# Tuning a nanobody against a WXG100 family protein

The starting design is a nanobody (VHH) that lies against the helices of a WXG100 family type VII secretion target from Nocardioides. All structures and binding outcomes here are computed, and none has been measured.

Target sequence: MTVNLTHDSMRRAIAALAKASHQLAEDSARADLRVTAFLDSGWSGVAAERFDEAWQEWKTAAEQVQDGLTSMSELVKAAHADLVHQDDESQRRLDSLAQRLVDRLG

Starting nanobody: QVQLVESGGGLVQAGGSLRLSCAASGFTSGIYSMRWYRQAPGKEREWVAAITSRSGNTYYADSVKGRFTISRDNAKNTVYLQMNSLKPEDTAVYYCNVQARTPSGRTRDYWGQGTQVTVSA

The two are predicted to dock like this:
């Protein structure tokens, strides 16, 4: 019973993590174009330089979050593939103790 | 000193393919990320694709996903954009963008001059 709910939960998590990663990439790129236009508007001096530097560091951090979300999506995808194999074996063999897979989704 | 040189643009018929290159030189520290943008006449510049240096993960705008592939040759500090199944809507100047550390220790964006891609119907 809980194995079917686990499949759905894993599929949704894979999609949500991938979507979040790509949404951050697009939003960061859009924001970056606006920030770049603002910096090119004639704003200058120490404050403008400090803002530009902070923005560059923020972009680096945002890319790390993107990579983390992508990596988590791939990990759940690999776990889902293992569950599919385990479900096939369970139907042919006997026992179904899939509680550890449910916990990994939690 | 710091240079980004795009190449590979040109005229191609719809359905065709092009491969853009962006060679990066003059950087004293590692490059953090490499990206492609494009700008069609009368439109705002838009992001196309990115490849991160840390993981090599790739990201694409919805409008090009499945048709374009970004890749990187770390030994040459060169990023590529393989563009397949080109459409007239892909007509634009394509810009390479690199985020990297300056000699003074600052993190900055660098932009290339752009390469024209024209896709005829």
């Amino acid at each position: 019973m809980t194995v079917n709910l686990t499949h759905d939960s894993m599929r949704r998590a894979i999609a949500a993590l991938a979507k979040a990663s790509h949404q951050l990439a697009e939003d960061s790129a859009r924001a970056d174009l606006r920030v770049t236009a603002f910096l090119d508007s004639g704003w200058s001096g120490v404050a403008a330089e400090r803002f530009d530097e902070a923005w560059q560091e923020w972009k680096t951090a945002a890319e790390q979050v993107q990579d983390g979300l992508t990596s988590m999506s791939e990990l759940v995808k690999a776990a889902h593939a293992d569950l599919v194999h385990q479900d096939d074996e369970s139907q042919r063999r006997l026992d179904s103790l899939a509680q550890r897979l449910v916990d990994r989704l939690g | 000193q710091v240079q980004l040189v795009e190449s590979g643009g040109g005229l191609v018929q719809a359905g065709g393919s092009l491969r853009l290159s962006c060679a990066a030189s003059g950087f004293t520290s590692g490059i953090y990320s490499m990206r492609w943008y494009r700008q069609a006449p009368g439109k705002e510049r838009e992001w196309v694709a990115a490849i991160t240096s840390r993981s090599g993960n790739t990201y694409y705008a919805d409008s090009v996903k499945g048709r374009f592939t970004i890749s990187r040759d770390n030994a040459k500090n060169t990023v590529y954009l393989q563009m397949n199944s080109l459409k007239p809507e892909d007509t634009a100047v394509y810009y390479c963008n690199v985020q990297a550390r300056t000699p003074s220790g600052r993190t900055r964006d660098y932009w290339g001059q752009g390469t024209q891609v024209t896709v005829s119907a």

Numbering runs sequentially along each chain, without an antibody scheme. The binder's CDR2 gathers around target D67, CDR1 meets E63, and CDR3 reaches Q56 and K59. Framework residues cover target A25, A29 and L33. Each step makes replacements in the incumbent, the best design so far.

## 1. T52Y/Y59R

Is T52Y/Y59R a predicted upgrade or downgrade for binding? A large downgrade. In CDR2, T52 and Y59 both hydrogen-bond to target D67, and Y59 also rests against H22, A25 and Q66. The variant cannot be placed reliably, perhaps because that close fit is disturbed.

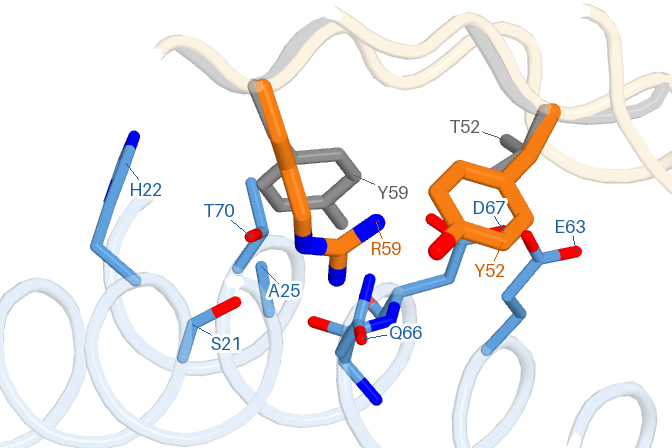
Y59R/T52Y laid onto the earlier pose near target Q66 and D67, with old side chains gray, new ones orange and target residues blue. In every panel, a dashed line is a polar contact in that particular model; a bond that most other predictions lack is treated as absent in the text.

## 2. S33A/T58I

Is modelled binding worse or better with S33A/T58I? Worse. Alanine lacks the hydroxyl through which CDR1's S33 bonds to target E63, while CDR2 position 58 only grazes H22 either way. Hydrogen bonds to target D67 and Q56 vanish elsewhere, which may contribute.

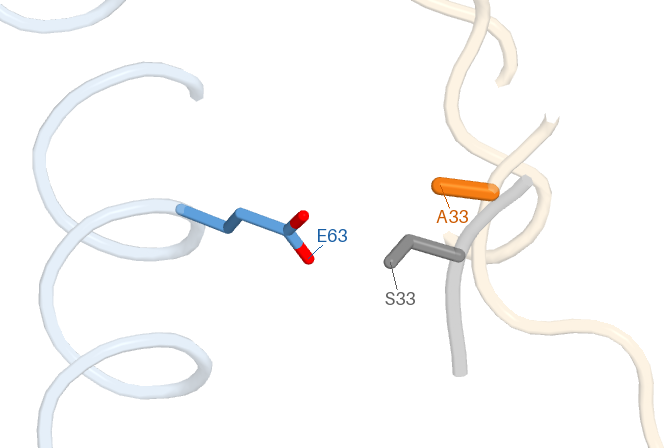
S33A beside target E63.

## 3. R35L/D109E

Does R35L/D109E retain less predicted affinity than the incumbent? Yes, far less. CDR1's R35 forms a salt bridge with target E63, and CDR3's D109 with K59. Leucine removes one charge and glutamate extends the other, but without a dependable pose the cause stays open.

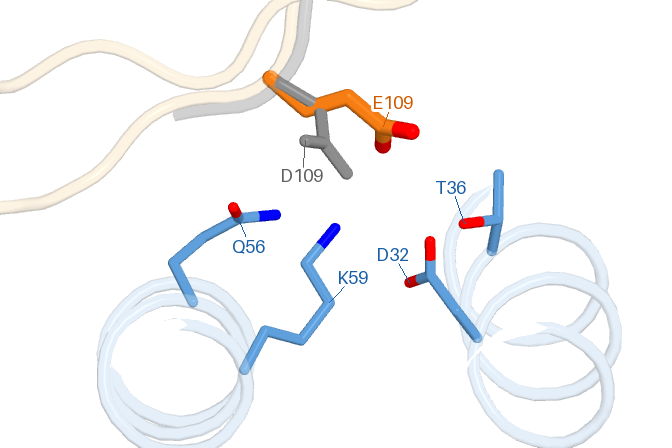
D109E on the earlier pose, near target D32, Q56 and K59.

## 4. R35K/N57Y

What does R35K/N57Y do to computed affinity? It falls sharply. Lysine keeps the charge facing target E63, while tyrosine replaces the compact CDR2 amide bonded to D67. Crowding is plausible, though the variant's placement is too uncertain to tell.

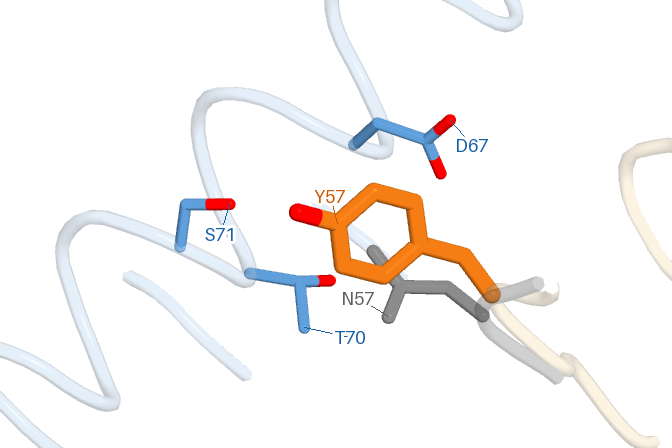
N57Y on the earlier pose, near target D67 and T70.

## 5. T58I/T107R

Is T58I/T107R an upgrade or a downgrade in the model? An upgrade, and the new incumbent. CDR3's T107 leans on target Q56, whereas R107 lies along K59, hydrogen-bonds to T60 and forms a salt bridge with E63. A long, positive side chain seems well suited to reaching that acid. I58 still only brushes target H22, but its share is not isolated.

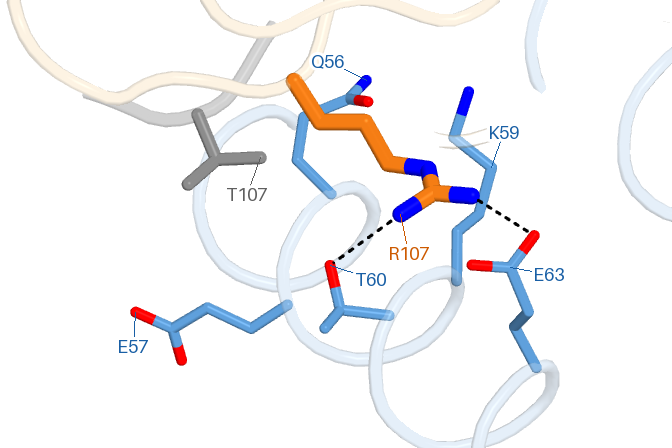
T107R among target Q56, K59, T60 and E63.

## 6. T52K/Y59N

Is predicted binding worse or better with T52K/Y59N? Much worse, with no trustworthy pose. Lysine could in principle pair with target D67, as T52 does by hydrogen bonding. Asparagine, however, is probably too short to replace Y59's span from target S21 to T70.

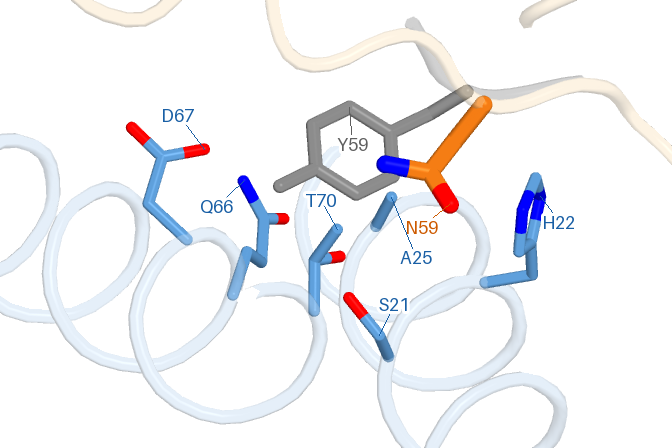
Y59N on the earlier pose, near target H22, Q66, D67 and T70.

## 7. I58V/R107D

Does I58V/R107D retain less expected affinity than the incumbent? Yes. V58 remains marginal at target H22. D107 keeps a hydrogen bond to target T60 but loses the K59 contact and E63 salt bridge, suggesting that the T60 bond alone is not enough.

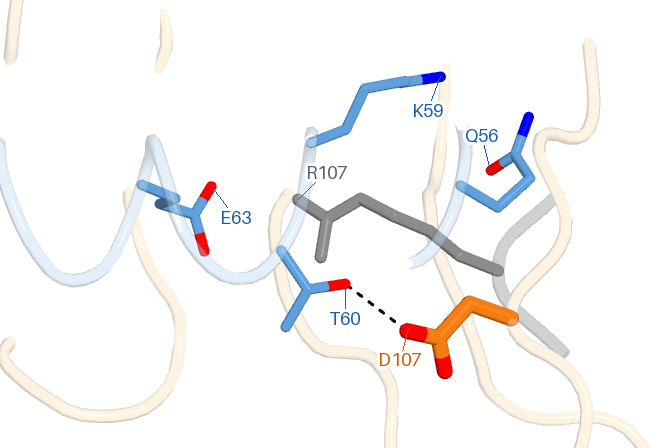
R107D near target K59, T60 and E63.

## 8. Y32S/D109K

How does Y32S/D109K affect predicted affinity? It drops steeply, and no convincing pose emerges. The binder's Y32, in CDR1, hardly meets target E63. Reversing D109's charge sets a lysine against target K59, a likely source of repulsion.

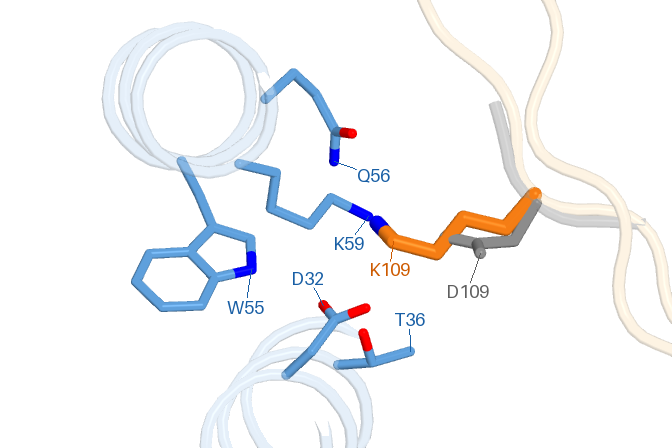
D109K on the earlier pose, near target D32 and K59.

## 9. T52I/Y59F

Is T52I/Y59F a computed upgrade or downgrade? A large downgrade. Both replacements remove hydroxyls from residues bonded to target D67. The binder shifts pose, with I52 on target A29 and F59 against E26, A29, R30 and L33. Those polar groups may help fix its position.

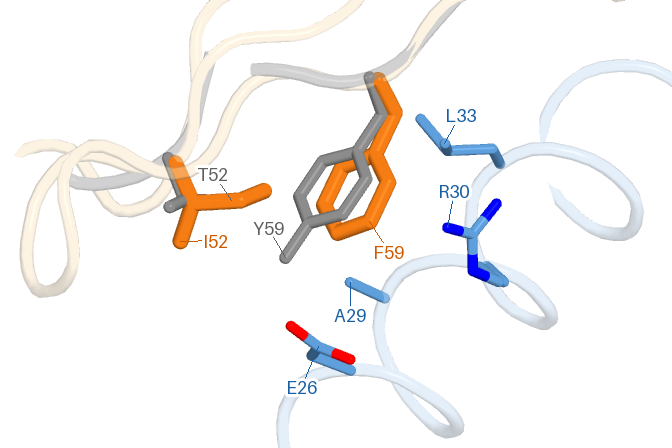
Y59F/T52I with the old binder laid onto the new pose, near target E26, A29, R30 and L33.

## 10. S55G/R107S

Is modelled binding worse or better with S55G/R107S? Far worse. Glycine gives up the hydrogen bond from CDR2's S55 to target D67. S107 touches target Q56 instead of K59, T60 and E63, so both loops lose polar contacts.

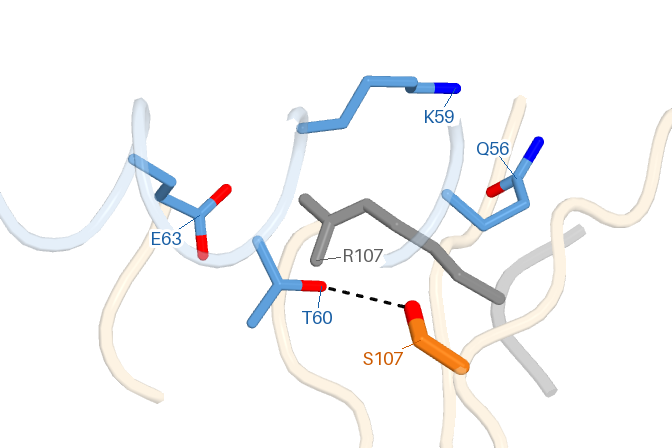
R107S near target Q56, K59, T60 and E63.

## 11. N57G/D109Y

Does N57G/D109Y retain less predicted affinity than the incumbent? Yes, much less. Glycine removes the side chain that meets target D67 and T70, and tyrosine cannot form D109's salt bridge with K59. Either could matter, since the model finds no secure placement.

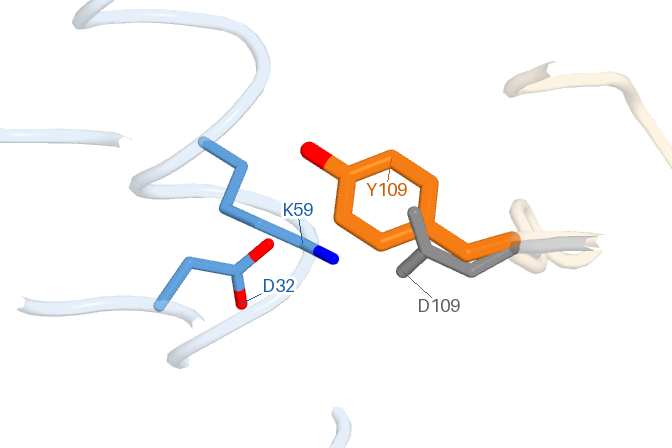
D109Y on the earlier pose, near target D32 and K59.

## 12. S55G/R107W

What does S55G/R107W do to expected affinity? It decreases. G55 again loses touch with target D67. W107 lacks the E63 salt bridge but lies against T60 and hydrogen-bonds to it. That may explain why, with S55G shared, tryptophan fares less badly than serine in step 10.

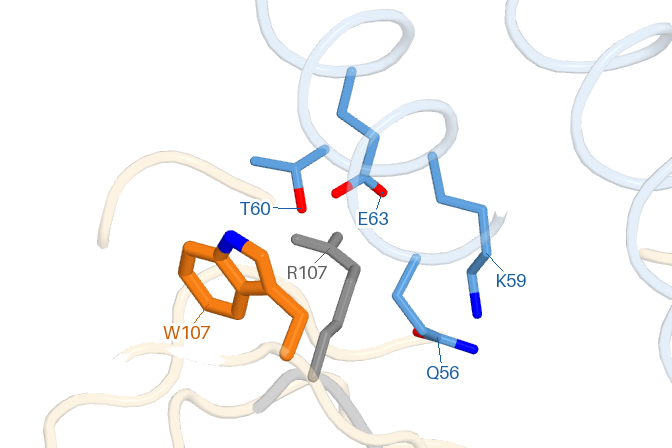
R107W near target K59, T60 and E63.

## 13. T52R/R108N

Is T52R/R108N a predicted upgrade or downgrade? An upgrade, which becomes the incumbent. R52 keeps contact with target E63, adds a hydrogen bond to Q66 and meets D67 through a salt bridge. CDR3 position 108 has no lasting contact before or after. The gain probably comes from position 52, and it arrives despite losing the binder's R107 bond to T60 and D109 bridge to K59.

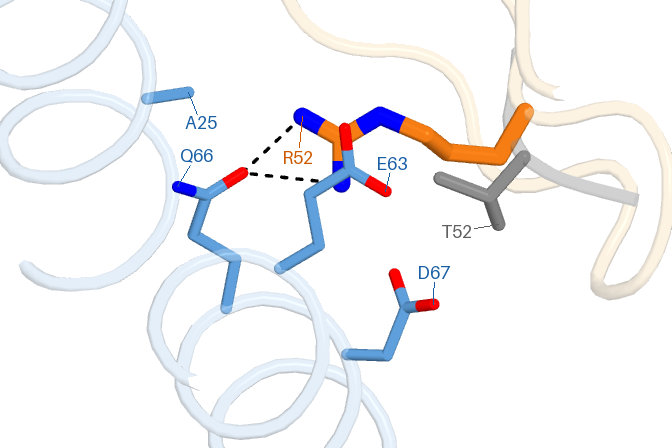
T52R among target E63, Q66 and D67.

## 14. R35N/R52H

Is computed binding worse or better with R35N/R52H? Better, and both are carried forward. N35 gives up the salt bridge to target E63 and makes no steady contact. H52 nestles against target E63, Q66 and D67, hydrogen-bonding to the latter two, so fit may matter more here than charge. The binder's R107 and D109 also regain their links to T60 and K59.

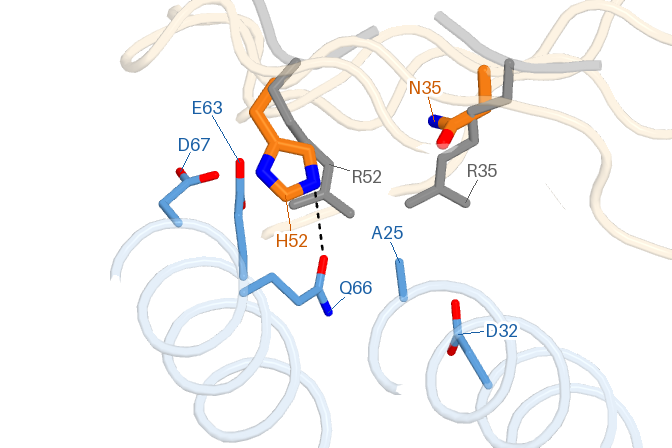
R52H/R35N with target D32, E63, Q66 and D67.

## 15. Y59F/R106L

Does Y59F/R106L retain less modelled affinity than the incumbent? Yes, far less, and its pose is unresolved. Phenylalanine lacks Y59's hydroxyl, a hydrogen-bonding group beside target D67 and T70. Leucine removes the salt bridge from CDR3's R106 to target D52. Either loss could be responsible.

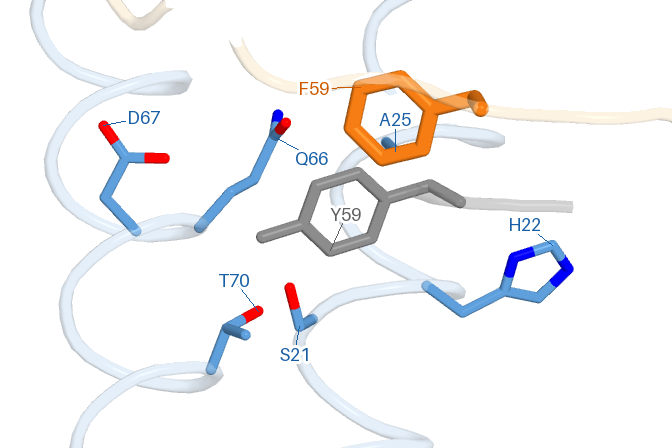
Y59F near target Q66, D67 and T70.

## 16. Q99E/R107N

How does Q99E/R107N affect predicted affinity? It falls greatly. CDR3's Q99 only skims target D32 and K59, so glutamate could meet repulsion or attraction. Asparagine lacks R107's charge and reach toward E63, a possible cause that the unreliable pose cannot confirm.

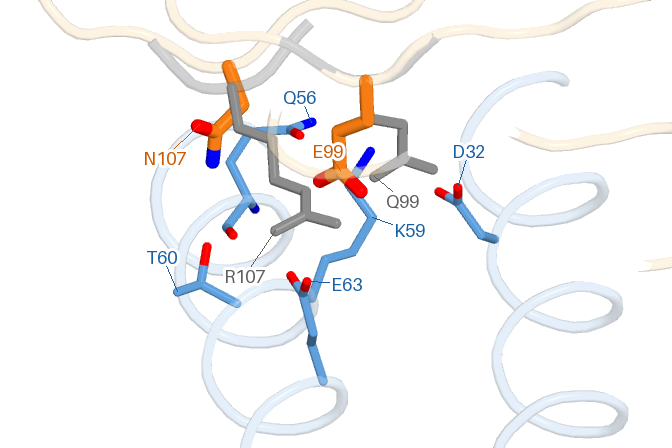
R107N/Q99E on the earlier pose, near target D32, K59, T60 and E63.

## 17. S55K/R107S

Is S55K/R107S an expected upgrade or downgrade? A large downgrade, without a credible pose. Lysine offers target D67 a positive charge but may be too long for the spot S55 occupies. Serine again removes the arginine that pairs with target E63.

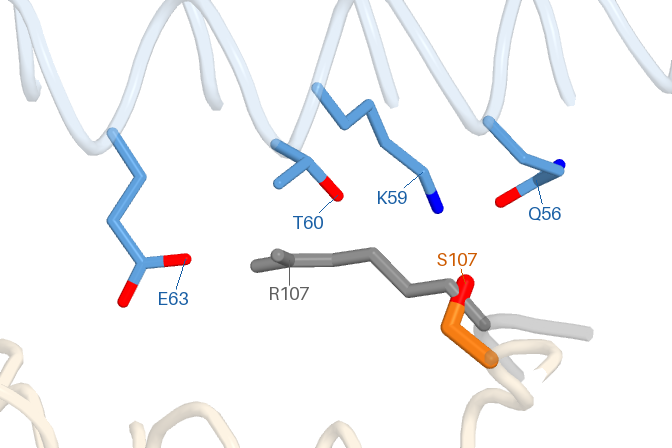
R107S on the earlier pose, near target K59, T60 and E63.

## What this target wants

The best design comes from step 14 and carries R35N/T52H/T58I/T107R/R108N. It is predicted to bind far better than the start, with a confidently modelled interface.

Final nanobody: QVQLVESGGGLVQAGGSLRLSCAASGFTSGIYSMNWYRQAPGKEREWVAAIHSRSGNIYYADSVKGRFTISRDNAKNTVYLQMNSLKPEDTAVYYCNVQARTPSGRRNDYWGQGTQVTVSA

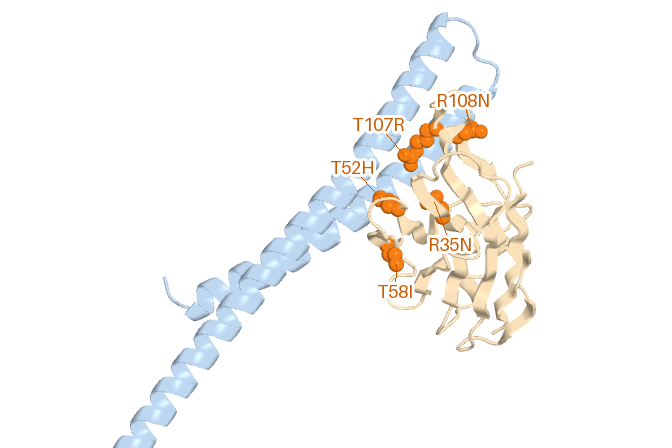
The final complex, with the target pale blue, the binder pale orange and side chains that differ from the start as orange spheres.

The predictions favor a polar CDR2 cluster around target Q66 and D67: H52, with arginine also workable, a small S55, the N57 amide, and Y59 with both ring and hydroxyl. In CDR3 they favor R107 reaching target E63, R106 pairing with D52, and D109 facing K59. The framework, never varied, sets Y37 and W111 against target L33, W47 against A25 and A29, and E44 opposite R34. Binder position 35 can do without a charge, and positions 58 and 108 contribute little direct contact.

Because replacements come in pairs, individual effects remain inferences. Still, the predictions argue against replacing Y59 or D109, putting glycine or long side chains at 55 and 57, or giving up the arginine at 107.